# Nanobody design against a DUF2288 domain-containing protein

The target is a DUF2288 domain-containing protein from Gammaproteobacteria.

Target sequence: MDEDNLPLETRLNTETGRITWGELERHFARGVVVRVQPELDLVEVAAAFVRDDEPAVMAWMTARQVWRASAEDARDWHDRDPALWAVVAAPWVLVQEPASAPSA

Starting nanobody, numbered sequentially along the chain: QVQLQESGGGLVQAGGSLRLSCAASGSISSFFYVDWDRQAPGKQRELVATIFSNGNTYYADSVKGRFTISRDNAKNTVYLQMNSLKPEDTAVYYCNADDFGPSRPSEDYWGQGTQVTVSS

Structure prediction before any mutation:
């Protein structure tokens, strides 16, 4: 397998990085932020977006595991400034707050 | 482009029922999903129910079992049947249709809202 045929998930994994609310805010203002719940694999979700897999995205949205970030989400992120992971699946910025115990 | 008009709001006694309608000026079945949201005075807007283009539905826990979202494609209308209404359901209800796509920018459309008031 040559470099042009590397699995999409591998490329998206290397492109996944941390983002602060301060960096995310401009994307939220443009309406392109999608929140992903911590029980999902962010790279798997991003790959489905890149592949235009509407059935998979619709199933996650039905289960309330994926949604366009709301004003409530933005306020929560602003107030708590949590650790967030992000990956781009143009035109979307997919964002996940990892699950953590309060003591962790 | 697409215009949404809510109707069916009003004053109702606790335990009563109302049916809200969201009529679209174009094809309602082409949107990835249609939401009903609500906003009470001094509170943030909250999602109430969603119907997806494939017919899947979602309900907020506070309304599950009491509210039913449905769609009539021939009339380009989405409904919210609200049964067993409580004073806590008092709010302005908005419909939102979203032409969401995982690989393209979305456009969304909102109605102007309809007031629901539930008296005790």
């Amino acid at each position: 397998m040559d470099e042009d045929n590397l699995p999409l998930e591998t490329r998206l994994n290397t492109e996944t990085g941390r983002i602060t609310w301060g960096e995310l805010e401009r994307h939220f203002a443009r309406g392109v932020v999608v929140r992903v719940q911590p029980e999902l694999d962010l790279v798997e979700v991003a790959a489905a977006f890149v592949r235009d897999d509407e059935p998979a995205v619709m199933a996650w949205m039905t289960a309330r595991q994926v949604w366009r970030a709301s004003a409530e989400d933005a306020r929560d992120w602003h107030d708590r400034d949590p650790a967030l992971w992000a990956v781009v699946a143009a035109p979307w910025v997919l964002v996940q707050e990892p699950a953590s115990a309060p003591s962790a | 482009q697409v215009q949404l008009q809510e109707s069916g709001g009003g004053l109702v006694q606790a335990g009563g029922s109302l049916r809200l309608s969201c009529a679209a000026s174009g094809s309602i079945s082409s949107f990835f999903y249609v939401d009903w949201d609500r906003q009470a005075p001094g509170k943030q807007r909250e999602l109430v129910a969603t119907i997806f283009s494939n017919g899947n539905t979602y309900y907020a826990d506070s309304v599950k079992g009491r509210f039913t979202i449905s769609r009539d494609n021939a009339k380009n209308t989405v409904y919210l049947q609200m049964n067993s209404l409580k004073p806590e359901d008092t709010a302005v209800y908005y419909c939102n249709a979203d032409d969401f796509g995982p690989s393209r920018p979305s456009e969304d459309y909102w109605g102007q809202g309809t007031q629901v008031t539930v008296s005790s």

All structures and effects described here are computed predictions, and none rests on a binding measurement.

## F52I

The starting design is the initial reference. Its F52, in CDR2, packs against target M58, M61 and T62, and this mutant replaces it with isoleucine. Predicted affinity decreases sharply. No reliable binding pose emerges, perhaps because this helical patch needs the shape of a phenyl ring as well as its hydrophobicity.

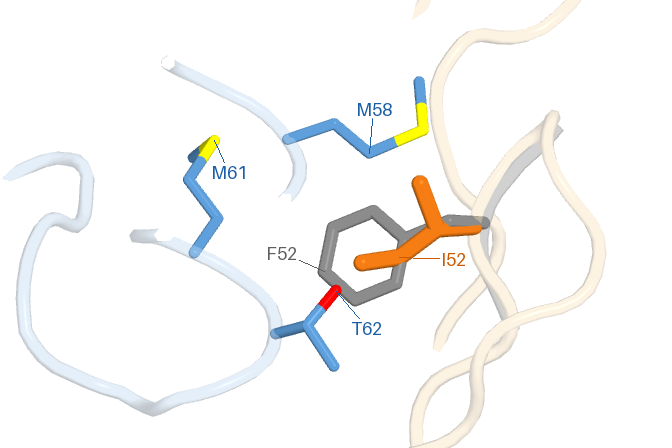
F52I laid onto the reference pose beside target M58, M61 and T62, with the old side chain gray, the new one orange and target residues blue. Throughout, dashed lines are the polar contacts of just the one model drawn; only those that persist from model to model count as bonds in the text.

## F32A

Binder F32, in CDR1, rests on target E54, M58 and M61. With alanine in its place, the mutant is a much poorer predicted binder. It cannot be placed on the target with confidence, which suggests that the ring's packing helps anchor the complex.

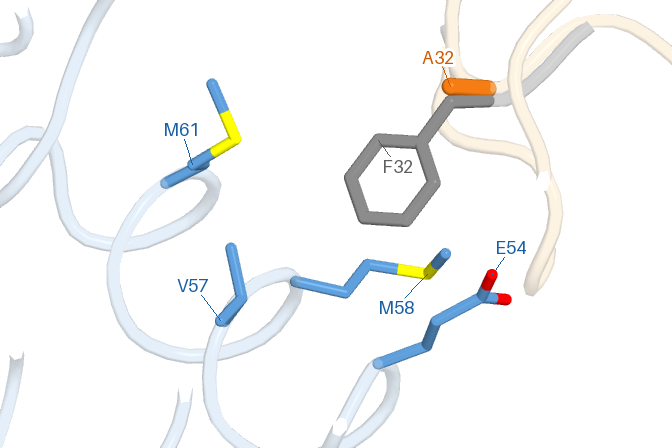
F32A laid onto the reference pose, with target E54, V57, M58 and M61.

## R104M

In CDR3, binder R104 forms a salt bridge with target E54. The change to uncharged methionine comes out behind in the prediction. M104 only grazes target P91, and binder S106 stops packing against target W92. Arginine's charge may suit this acidic neighborhood, or its side chain may support the loop's shape.

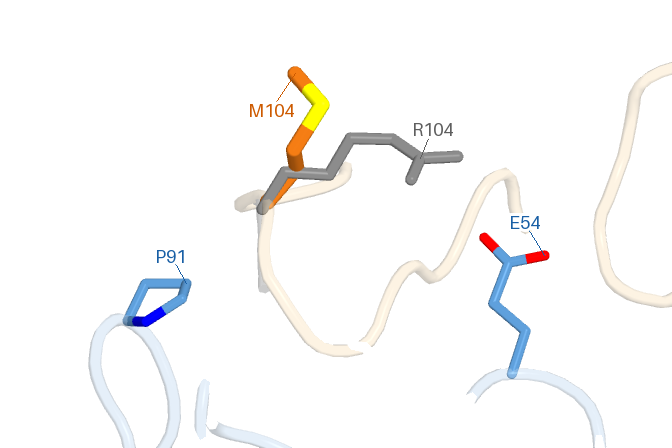
R104M with target E54 and P91.

## S106L

Binder S106, also in CDR3, hydrogen-bonds to target R68 and lies against W92. Leucine here makes predicted affinity decrease steeply. No dependable pose is found; the site probably has room only for a small side chain and benefits from the hydroxyl.

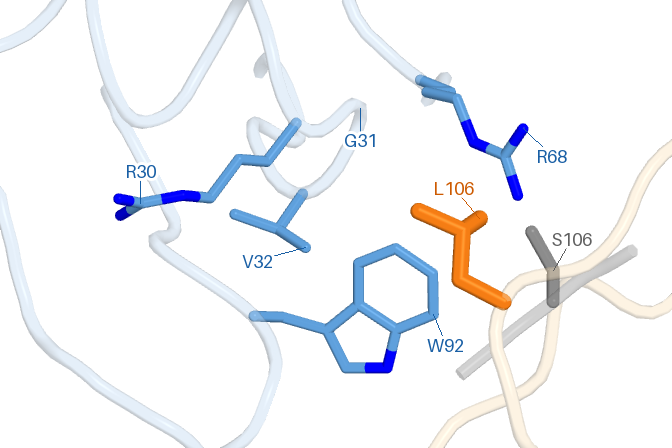
S106L with target R30, G31, V32, R68 and W92.

## P105L

This mutant puts leucine at CDR3 position 105, where the binder's proline packs against target P91. It is a better predicted binder and becomes the reference. L105 keeps the P91 contact and also reaches target V32 and W92, so the longer nonpolar side chain likely covers this hydrophobic patch more fully.

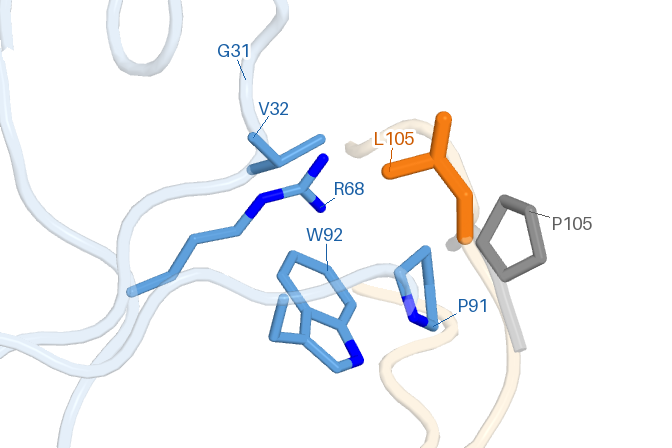
P105L with target G31, V32, R68, P91 and W92.

## D108E

Binder D108, near the end of CDR3, only brushes target R68. Lengthening it to glutamate increases predicted affinity, and the change joins P105L in the reference. E108 packs against R68, and binder framework residue R45 gains a backbone hydrogen bond to target E72. The extra methylene plausibly brings the acid closer to the arginine, although no salt bridge is modelled.

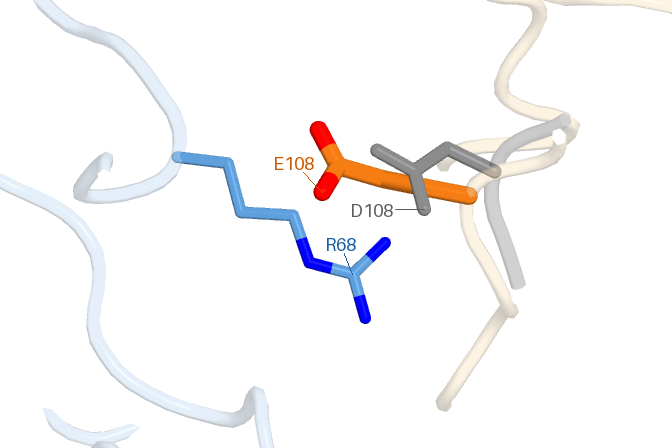
D108E with target R68.

## R104T

In the current reference, binder R104 no longer pairs with target E54 and makes only glancing contact with P91 and W92. The threonine mutant comes out behind in the prediction. T104 touches the same residues just as lightly, while the bond from binder R45 to target E72 disappears. Direct contacts at 104 do not explain the result; since methionine also loses, overall charge or loop shape may be responsible.

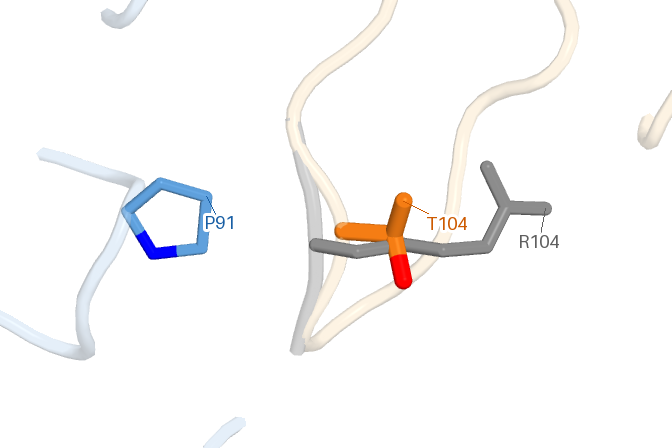
R104T with target P91.

## G101R

Binder G101, in CDR3, hydrogen-bonds to target W92 through its backbone. With arginine here, the mutant comes out ahead in the prediction and takes over as the reference, keeping P105L and D108E. R101 retains the backbone bond and adds a salt bridge to target E54, while binder F32 gains contact with target V57. The likely benefit is a new charge pair that leaves the backbone interaction intact.

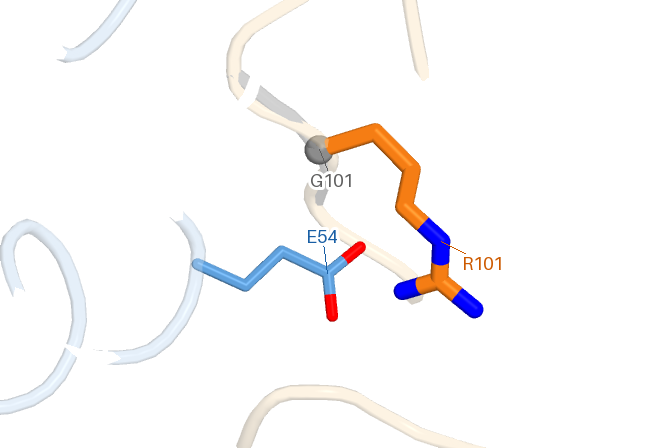
G101R with target E54.

## N56G

The binder's N56, in CDR2, both packs against and hydrogen-bonds to target T62. Removing its side chain causes a large decrease in predicted affinity. G56 scarcely reaches T62. Binder Q44 gains a hydrogen bond to target R75, but binder Y33 leaves target M61, and binder Q44 and R45 lose their contacts with target E72. The asparagine may therefore help seat the whole nanobody.

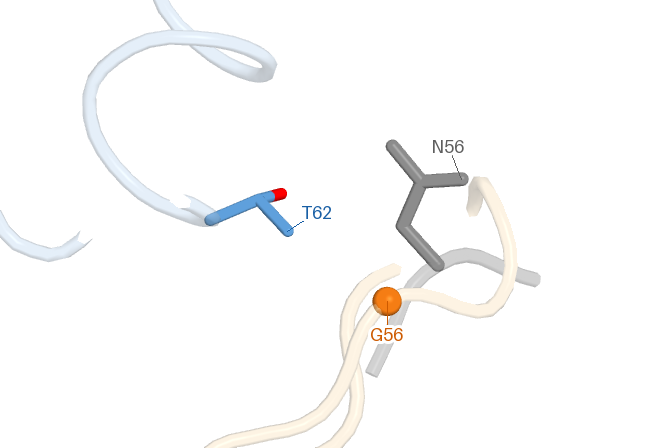
N56G with target T62.

## F32L

Binder F32 now lies across target E54, V57, M58 and M61. Exchanging it for leucine gives a far poorer predicted binder. As with alanine, the pose is uncertain, so a smaller aliphatic group seems unable to stand in for the flat ring.

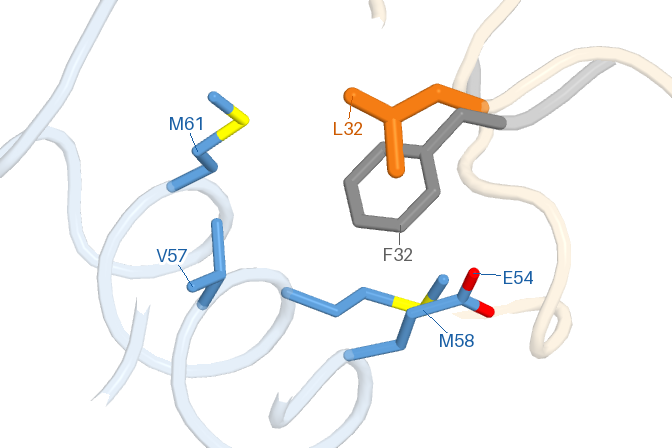
F32L laid onto the reference pose, with target E54, V57, M58 and M61.

## F32R

This mutant replaces the same ring, which covers target E54, V57, M58 and M61, with arginine. It comes out far behind in the prediction. R32 finds no stable partner, and binder Q44, N56 and E108 lose contacts with target E72, T62 and R68, respectively. Despite the nearby E54, the patch is mostly nonpolar and appears to favor phenylalanine.

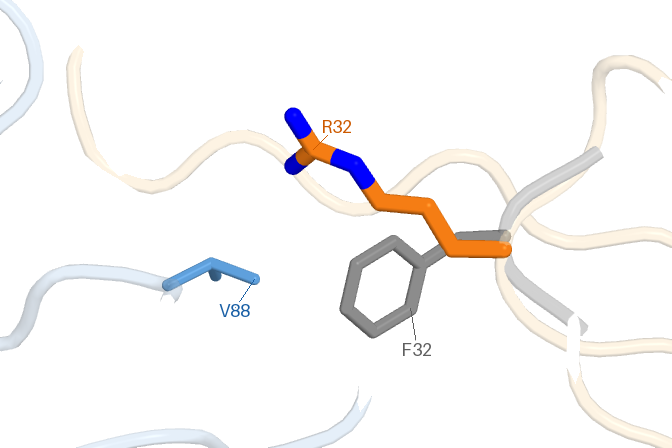
F32R with the reference binder laid onto the mutant's pose, showing target V88.

## D98Y

Binder D98, in CDR3, makes a salt bridge with target R68. When it becomes tyrosine, predicted affinity decreases greatly. The pose shifts, with Y98 lying against target R26 and H27, and binder F32, Y33 and Q44 losing contact with target E54, M61 and E72, respectively. Both the lost charge and the added bulk could dislodge the nanobody.

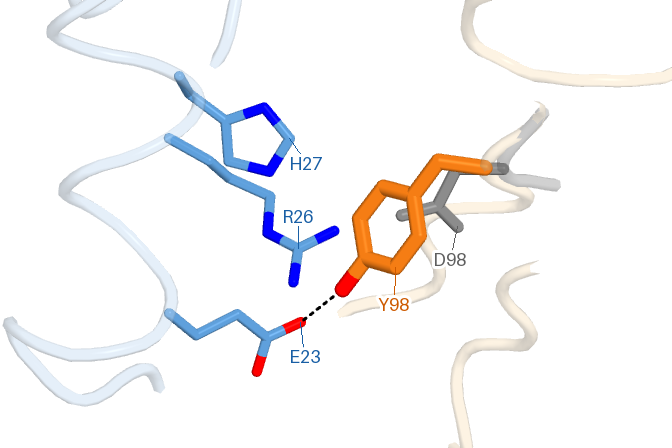
D98Y with the reference binder laid onto the mutant's pose, showing target E23, R26 and H27.

## S106Q

In the reference, binder S106 hydrogen-bonds to target R68 through both backbone and side chain. The glutamine mutant is a much poorer predicted binder. Q106 makes no consistent target contact. Binder R45 and N56 also lose their hydrogen bonds to target E72 and T62, and binder F100 leaves target V34. With polar glutamine faring poorly like leucine, size is the likely constraint.

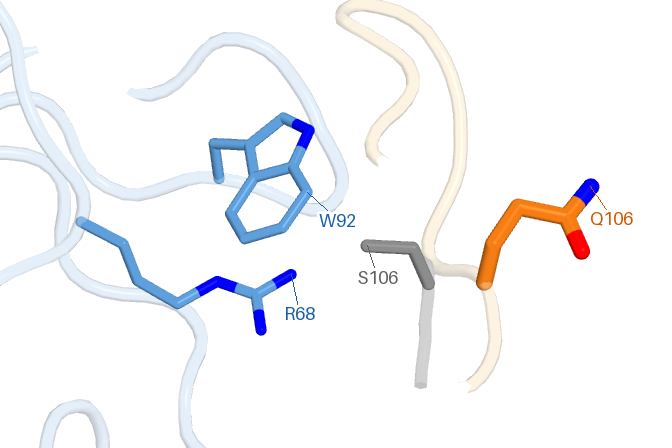
S106Q with target R68 and W92.

## L105G

Binder L105 packs against target W92 in the current reference. Cutting it back to glycine puts the mutant far behind in the prediction. G105 only skims target P91 and W92. Binder F100 and S106 pick up contacts with target R68 and W92, respectively, but framework residues Q44 and R45 let go of target E72, and L47 of target R64. Together with P105L, this suggests that nonpolar bulk matters here, though glycine may also loosen the loop.

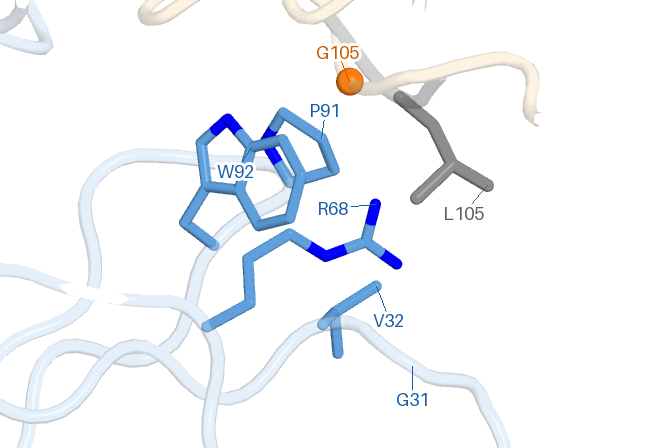
L105G with target G31, V32, R68, P91 and W92.

## N54F

Binder N54, in CDR2, sits against target M58. Substituting phenylalanine brings a steep decrease in predicted affinity. F54 still touches M58 and also reaches target P55, so the contacts do not account for the loss. Asparagine may simply suit the CDR2 turn better.

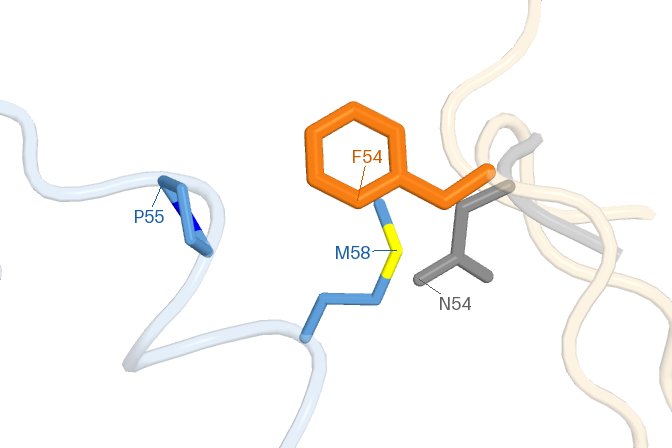
N54F with target P55 and M58.

## F52W

This change enlarges binder F52, which rests on target M58, M61 and T62, to tryptophan. The result is a far poorer predicted binder. It adopts a different pose, with W52 against target V32 and P91. The indole is probably too large for the original site, so aromatic character alone seems insufficient.

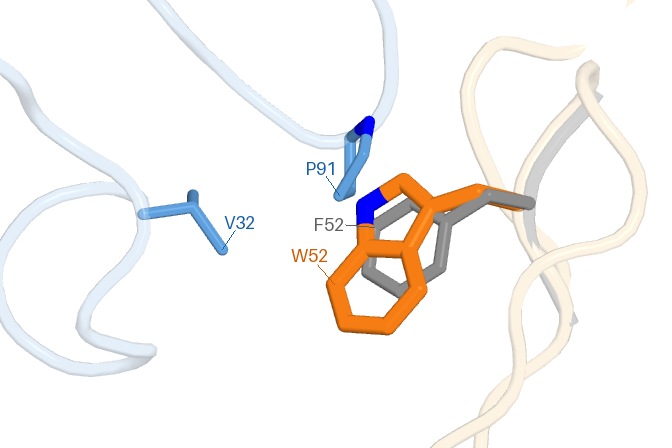
F52W with the reference binder laid onto the mutant's pose, showing target V32 and P91.

## F52T

Here threonine replaces binder F52 over target M58, M61 and T62. The mutant comes out far behind in the prediction. Its placement is unreliable, and along with isoleucine and tryptophan it points to a site that closely fits phenylalanine.

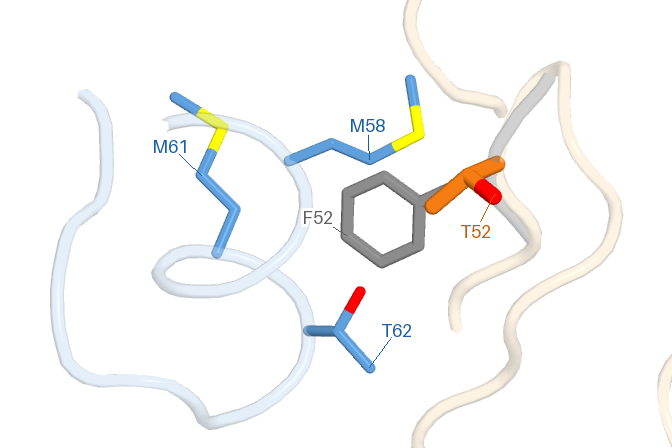
F52T laid onto the reference pose, with target M58, M61 and T62.

## The resulting design

The best design carries P105L, D108E and G101R, all in CDR3. It is a far better predicted binder than the starting nanobody, and its interface is modelled with confidence.

Final sequence: QVQLQESGGGLVQAGGSLRLSCAASGSISSFFYVDWDRQAPGKQRELVATIFSNGNTYYADSVKGRFTISRDNAKNTVYLQMNSLKPEDTAVYYCNADDFRPSRLSEEYWGQGTQVTVSS

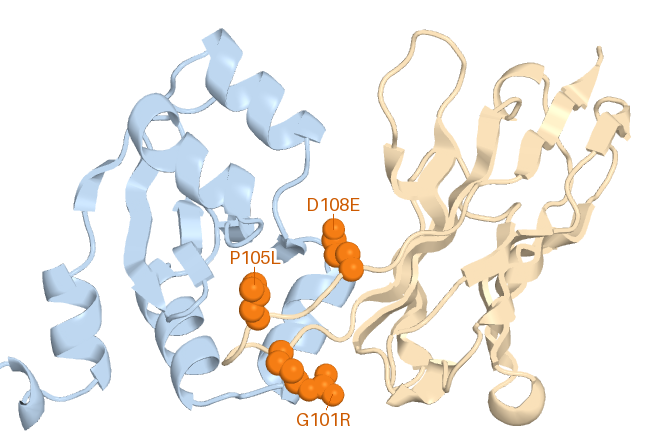
The final complex, with the target pale blue, the binder pale orange and the side chains that differ from the start as orange spheres.

## What the predictions favor

On the target helix bearing M58 and M61, the predictions favor phenylalanine at binder positions 32 and 52, and asparagine at 54 and 56, the latter hydrogen-bonding to target T62. Every replacement tried at these positions sharply decreases predicted affinity.

Around target W92, the favored CDR3 has leucine at 105 and backbone hydrogen bonds from 101 and 102. Binder F100 and P102 pack against target F49, and S103 hydrogen-bonds to target D52, but the side chains of these residues are untested.

Charges are best matched locally. Target E54 favors arginine at binder position 101, while target R68 favors aspartate at 98, glutamate at 108 and a small serine at 106. Arginine is also preferred at 104, despite making little contact in the later designs.

The predictions argue against bulk at 54, 98 or 106, glycine at 56 or 105, and any of the tested substitutes for the phenyl rings at 32 and 52. The predicted gains come from lengthening CDR3 side chains toward compatible neighbors while those anchors stay in place.